Antibody Fv variants against Complexin-2

The starting Fv covers a mostly helical surface of Complexin-2, where a hydrophobic patch of leucines and methionines is bordered by acidic side chains and by loops carrying arginines and aromatic residues. All structures and outcomes here are computed predictions of the interface, and none has been checked by experiment.

Target: MSNVRFDELELMLMAMFEQPTLKETIQMLTEVQPLVAEDAEMAALVQQTIPKMQQLNEQQFKGLELEWYRPEETEGKNVK

Starting design: VH: QITLKESGPTLVKPTQTLTLTCTFSGFASQTKLSIDSWIRQPPGKALEWLASIFWDDNKFYNPSLKSRLTVTKDTSKNQVVLTMTNMDPVDTATYYCARLGLGDRYYWGQGTLVTVSS VL: DIQMTQSPSSLSTSVGDRVTITCRASQDIQFYLAWYQQKPGKAPKLLIYDADILESGVASRFSGSGSGTDFTFTISSLQPEDVATYFCQQTKRRPRTFGQGTKLEIK

Predicted complex (target, then binder):
Amino acid sequence: MSNVRFDELELMLMAMFEQPTLKETIQMLTEVQPLVAEDAEMAALVQQTIPKMQQLNEQQFKGLELEWYRPEETEGKNVK
Amino acid sequence: QITLKESGPTLVKPTQTLTLTCTFSGFASQTKLSIDSWIRQPPGKALEWLASIFWDDNKFYNPSLKSRLTVTKDTSKNQVVLTMTNMDPVDTATYYCARLGLGDRYYWGQGTLVTVSS
Amino acid sequence: DIQMTQSPSSLSTSVGDRVTITCRASQDIQFYLAWYQQKPGKAPKLLIYDADILESGVASRFSGSGSGTDFTFTISSLQPEDVATYFCQQTKRRPRTFGQGTKLEIK
């Protein structure tokens, strides 16, 4: 089992940019890197998260259950 | 030195609204990436998470208390504010704020005891 | 909500003894469990996260183990400064939930 552990900020970042697969999610974060280069904290978070994700396999990625790190949608706002 | 300090009333009457402010000191002036939380602990009982507010202003609330809670953030003042409506004696507790910051650093305030009684 | 049940509620033992505290989750939380120490009038202090990882600066006599639903916290040789209440916390899902605590005293 990988020793790679993610803190809540990293999990939130991953959930924000999640794609259907680990590989696609890593690619998305890689594409985000230059877009956040002037935000030192966001740049650091992306820079530290990508190498950690590269140590995972797809099963480990799915096991993170990233849906729990996204805000719940407001129930009842779309009641018909 | 990094500190979190809770401030607000220490005595509240039943039905009143509690407003608590957490003030963050010693962080970089533009700390943007954080998850700030309010947690309470009734005397002699377990900690109970109340609410969190994220750097992107997303908010999460304990479902059992959601209708009574509002959390807001003012980054220009380095403050996070909790409002809890319709206070009851069972809400007597020590209220803590906490911050998860970059680098897996987790900080707690000292706590403030809020007593709810007639 | 995930319920955390801690055992025992209190424990009185001697300096140098091994202390074991258990925590059970009502659902599988994998390794997403933390252990805290809290002294009277103070905020909780994180000792162990992810079930078995010691927080930086925490003494090596503290350890954690387990996964899934059953977790164990151990103090290998109790020291006088370890008198405190110890909590587990699940970090798998919101709302974050805590065990009721174990009050540890020295005889």

Numbering is sequential along each chain. Heavy-chain L33, W55 and L102 cover the patch formed by target L9, M12, M16, M42 and L45, while the light chain forms salt bridges with target R5, E8 and E65. Each mutant is made from, and compared with, the incumbent, meaning the best design so far.

Heavy-chain K32T+F54Y is predicted to strengthen binding and becomes the incumbent. Y54 keeps the ring contact with target M12, and its hydroxyl adds a hydrogen bond to target E8. T32 gives up a salt bridge to target D39 and a backbone hydrogen bond to target E41. The new bond may outweigh these losses, but neither change is tested alone.

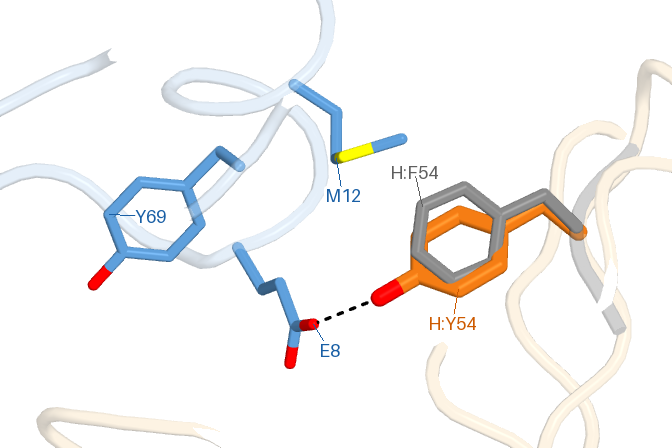
Heavy-chain F54Y is shown with the old side chain gray, the new one orange, and target E8, M12 and Y69 blue. Dashes in these pictures mark polar contacts in a single prediction; the text follows the consensus of the predictions, so the two can differ.

Heavy-chain N58I + light-chain R94E is far inferior by the score and is dropped. No reliable complex emerges, so the new contacts are unknown. In the incumbent, N58 rests on target P71, while R94 pairs with target E8 and hydrogen-bonds to the target W68 backbone. Repulsion between the new glutamate and E8 is a plausible cause.

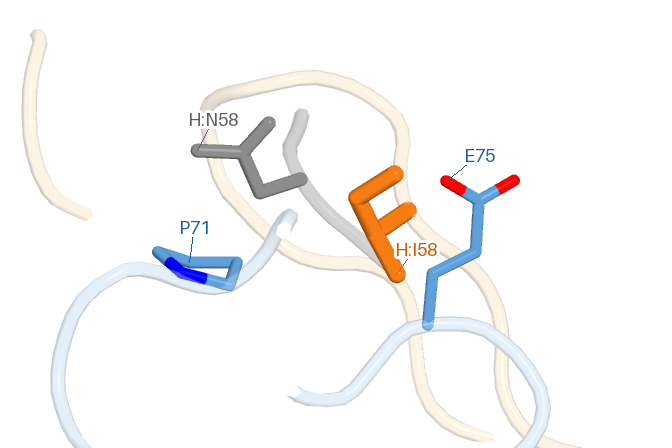
Heavy-chain N58I is shown with target P71 and E75.

Heavy-chain L33R + light-chain F31S is expected to reduce affinity sharply and is discarded. The Fv cannot be placed with confidence. Arginine would put a charge where L33 lies against target E41, M42 and L45, and serine removes the ring that covers target R5. Either could be responsible.

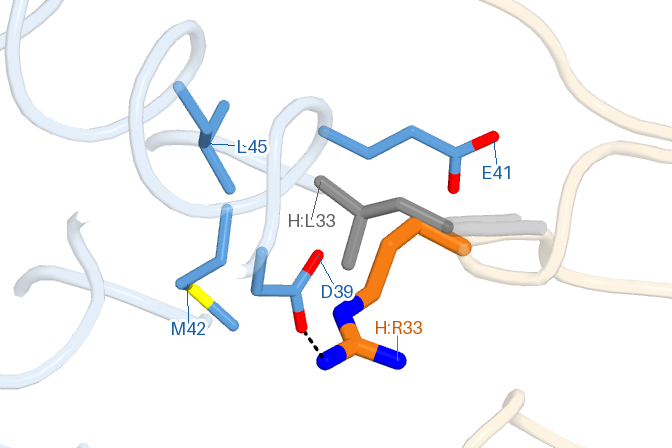
Heavy-chain L33R appears with target D39, E41, M42 and L45.

Light-chain K92R+R94Y leaves predicted binding about the same, so the incumbent stays. R92 keeps the salt bridge to target E65 and adds hydrogen bonds to target Y69 and the L64 backbone. Y94 exchanges the arginine's links to target E8 and W68 for a hydrogen bond to E8. The gains and losses may cancel.

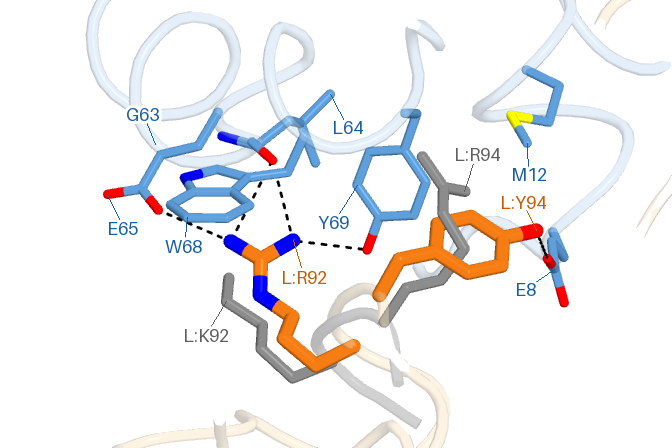
Light-chain K92R+R94Y is drawn with target E8, L64, E65, W68 and Y69.

Heavy-chain L33Y+F60W + light-chain R96G is predicted to weaken binding greatly and is not kept. Without a dependable model, only the old contacts offer clues. Larger rings might crowd target M42 and L45 at position 33, or target R70 and P71 at position 60, and glycine cannot make R96's salt bridge to target E8.

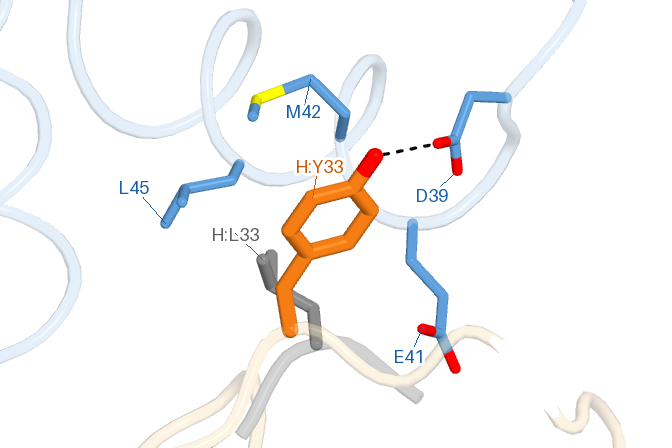
Heavy-chain L33Y is shown with target D39, E41, M42 and L45.

Heavy-chain T31V + light-chain R96G is inferior by the score, and the incumbent stands. Either residue at heavy-chain 31 only grazes target E41, whereas G96 loses the salt bridge to target E8 and has no lasting contact. That makes the glycine the likelier cause, whether through lost bulk, lost charge or a looser loop.

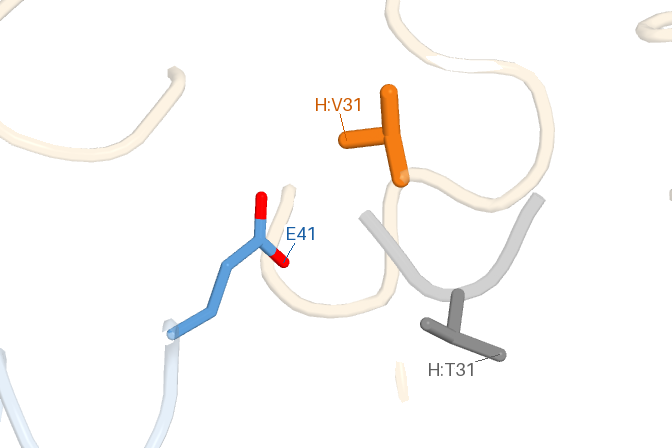
Heavy-chain T31V appears beside target E41.

With heavy-chain T32K+Y54W + light-chain F31Q, affinity is expected to fall steeply, and the mutant is set aside. Its binding geometry is uncertain. K32 merely restores the starting residue, so suspicion falls on the other changes: tryptophan is bulkier and lacks the hydroxyl that reaches target E8, and glutamine removes the hydrophobic cover on target R5.

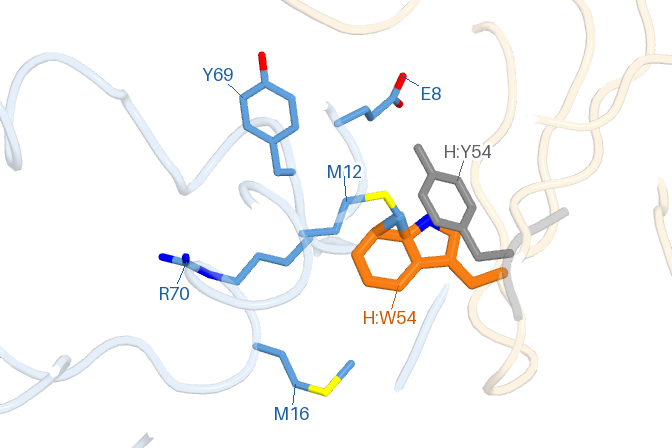
Heavy-chain Y54W is drawn with target E8, M12, M16, Y69 and R70.

Heavy-chain D104N + light-chain R94Y is level with the incumbent by the score and is not adopted. N104 removes a negative charge beside target D7, with no evident net benefit. Y94 again hydrogen-bonds to target E8 in place of the salt bridge, suggesting that this position can do without a positive charge.

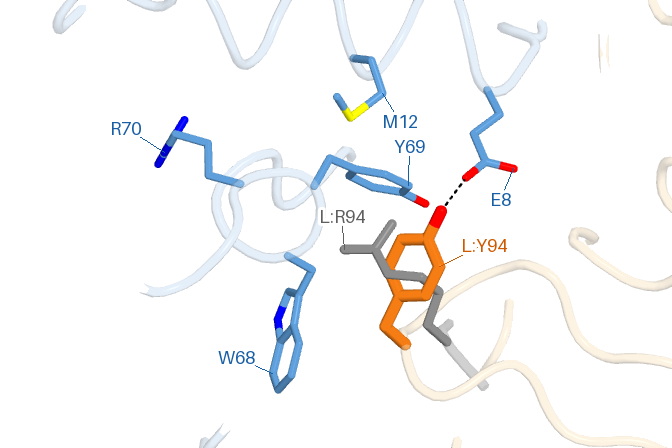
Light-chain R94Y is shown with target E8, M12, W68, Y69 and R70.

Heavy-chain L33V + light-chain F31Y is predicted to strengthen binding greatly, and both changes carry forward. The shorter, branched valine keeps its contacts with target E41 and M42 and trades target L45 for L9, while heavy-chain W55 picks up L45. Y31 still lies against target R5 and adds a hydrogen bond to the target F6 backbone, and neighbouring light-chain Y32 now meets target L11. Both chains appear to fit more closely, though their contributions cannot be separated.

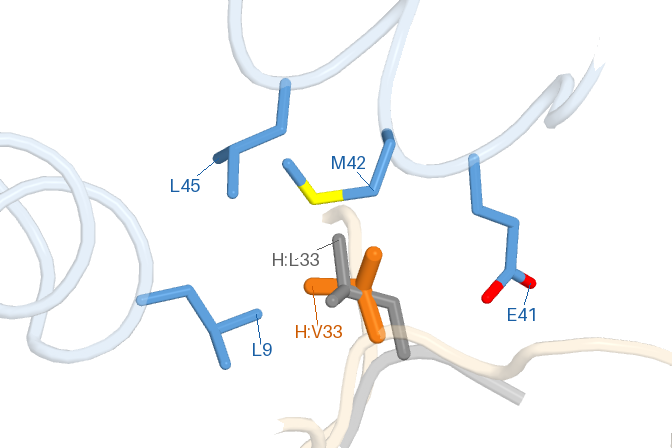
Heavy-chain L33V appears with target L9, E41, M42 and L45.

Heavy-chain I35W + light-chain Y31Q is far inferior by the score and is rejected. W35 touches target E8 but loses L9, perhaps because the indole is too large to sit where isoleucine does. Q31 loses the bond to target F6 and scarcely reaches R5. The salt bridge with target R5 shifts from light-chain D52 to D50, and light-chain Y32 leaves target L11.

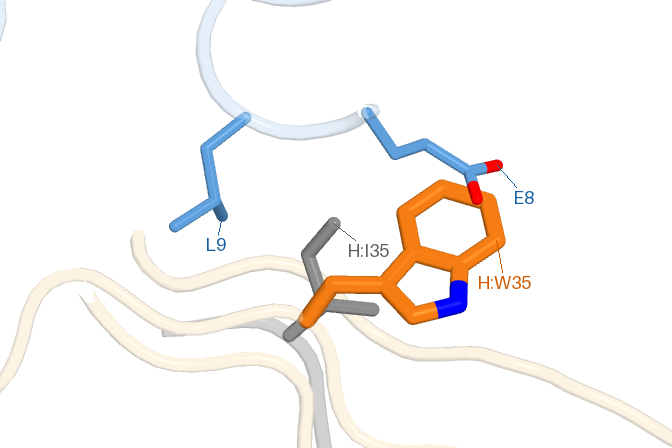
Heavy-chain I35W is drawn with target E8 and L9.

Heavy-chain S34T+D56N is expected to enhance affinity and takes over as incumbent. Position 34 still only brushes target L9, and position 56 still rests on target M16. Nearby, heavy-chain F60 replaces heavy-chain N58 against target M12. A neutral amide may suit the methionine surface better than a carboxylate, but the contacts do not clearly explain the gain.

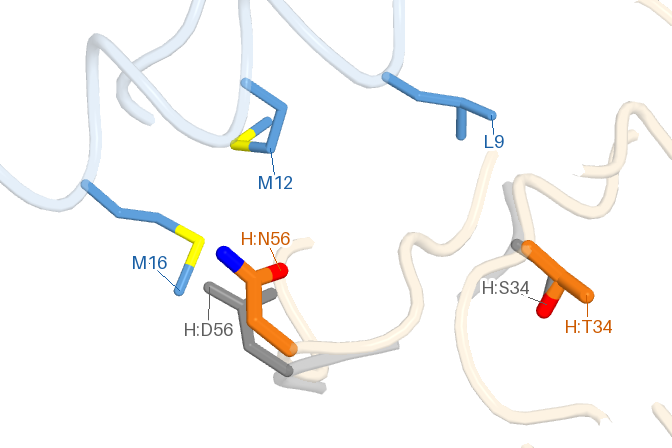
Heavy-chain S34T+D56N is shown with target L9, M12 and M16.

For heavy-chain V33H+D104K, the prediction is much weaker binding, and neither change is kept. H33 gains a hydrogen bond to target D39 but loses L9, and heavy-chain W55 loses target L45. K104 reaches target D7 yet also approaches the positive charge of target K52. New polar contacts at the rim apparently cannot offset poorer hydrophobic packing, fresh repulsion, or both.

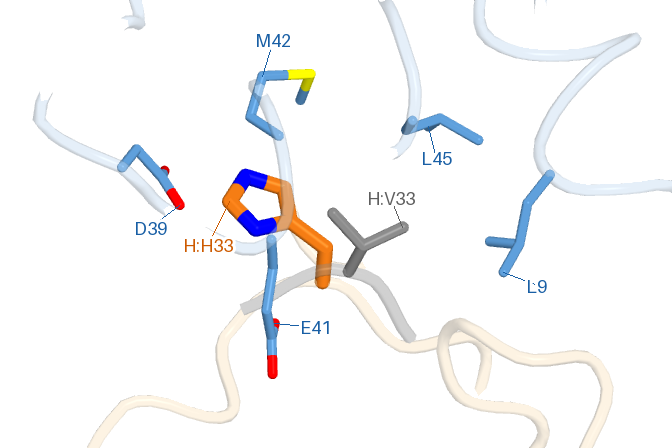
Heavy-chain V33H appears with target L9, D39, E41, M42 and L45.

Heavy-chain Q30S+I35V + light-chain R94Y is superior by the score and becomes the incumbent. V35 keeps target L9 and releases E8, which heavy-chain L100 now touches. Heavy-chain Y54 and N58 gain contact with target Y69 and M12, respectively. S30 stays peripheral, and Y94 loses the bond to the target W68 backbone, making only glancing contact. The benefit may therefore come indirectly, from neighbours settling closer.

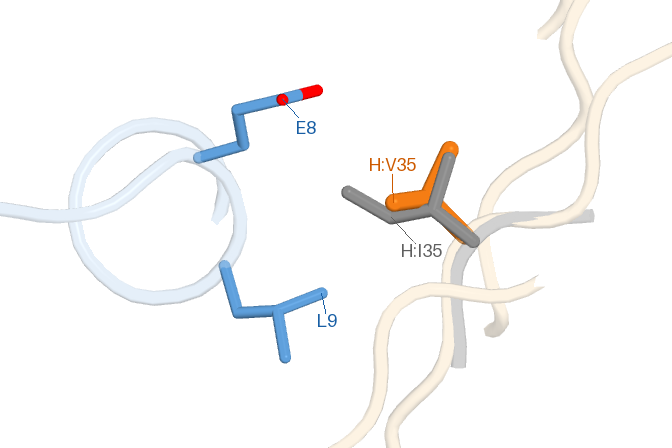
Heavy-chain I35V is drawn with target E8 and L9.

Heavy-chain Y106F + light-chain R96M leaves expected affinity essentially unchanged, and the incumbent remains. F106 gives up only a marginal contact with target E8. M96 loses the salt bridge to E8 and a hydrogen bond to target Y69, while heavy-chain K66 gains a salt bridge to target E72. Compared with the glycine mutants, this hints that a long side chain at light-chain 96 matters more than its charge.

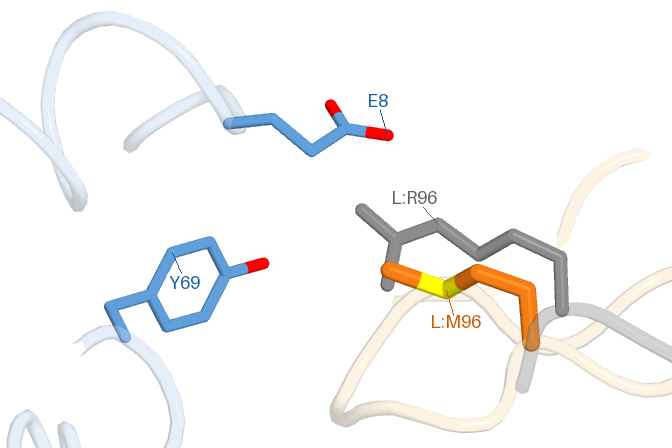
Light-chain R96M is shown with target E8 and Y69.

Heavy-chain T34S + light-chain Y31L is about equal by the score and is not carried forward. S34 remains at the edge of target L9. L31 loses the bond to target F6 but still covers R5, now joined by light-chain I53, while heavy-chain T32 lets go of target D39 and E41. Hydrophobic contact with R5 thus seems more important than the tyrosine's hydrogen bond.

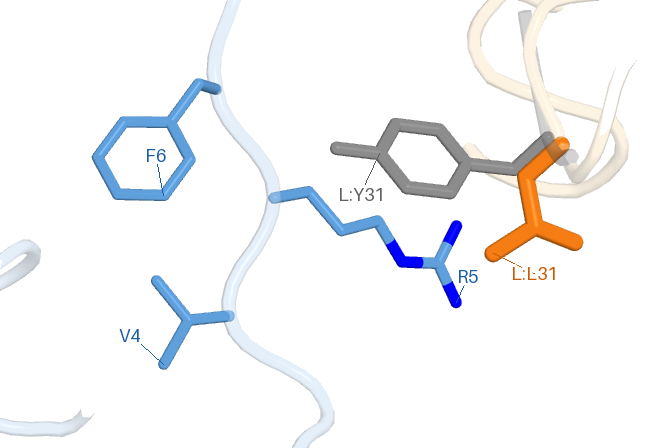
Light-chain Y31L appears with target V4, R5 and F6.

The best design overall is heavy-chain Q30S+K32T+L33V+S34T+I35V+F54Y+D56N + light-chain F31Y+R94Y. It is far superior to the start by the score, and its interface is predicted with confidence.

Final design: VH: QITLKESGPTLVKPTQTLTLTCTFSGFASSTTVTVDSWIRQPPGKALEWLASIYWNDNKFYNPSLKSRLTVTKDTSKNQVVLTMTNMDPVDTATYYCARLGLGDRYYWGQGTLVTVSS VL: DIQMTQSPSSLSTSVGDRVTITCRASQDIQYYLAWYQQKPGKAPKLLIYDADILESGVASRFSGSGSGTDFTFTISSLQPEDVATYFCQQTKRYPRTFGQGTKLEIK

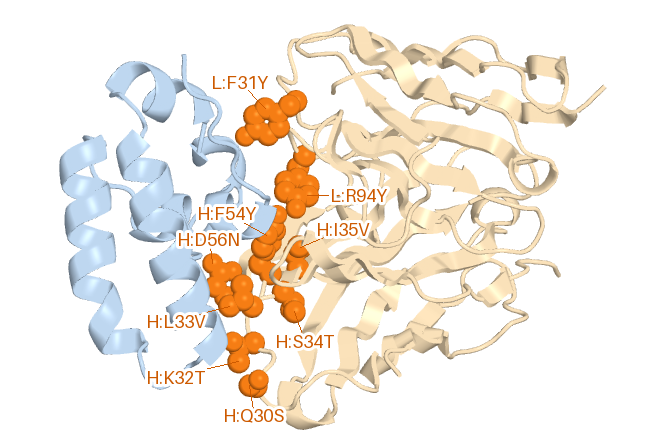
The final complex is shown with the target pale blue, the binder pale orange, and side chains that differ from the start as orange spheres.

The predictions favor a closely fitted cover over the target's leucine and methionine patch. On the heavy chain, this means compact valines at 33 and 35 against target L9, W55 spanning the patch, Y54 and F60 over target M12 and Y69, and L100 and L102 against target L9 and L45. Neutral polar residues suit the edges, with heavy-chain T32 at target D39 and heavy-chain N56 at target M16.

On the light chain, they favor tyrosine or leucine at 31 over target R5, with Y32 against target L11. D52 and R93 supply salt bridges to target R5 and E65, though neither is varied. Light-chain 94 accepts tyrosine or arginine, and 96 accepts arginine or methionine. The choices to avoid, all inferred from combined changes, are arginine, histidine or tyrosine at heavy-chain 33, tryptophan at heavy-chain 35 or 54, serine or glutamine at light-chain 31, glycine at light-chain 96, and an acidic residue at light-chain 94 facing target E8.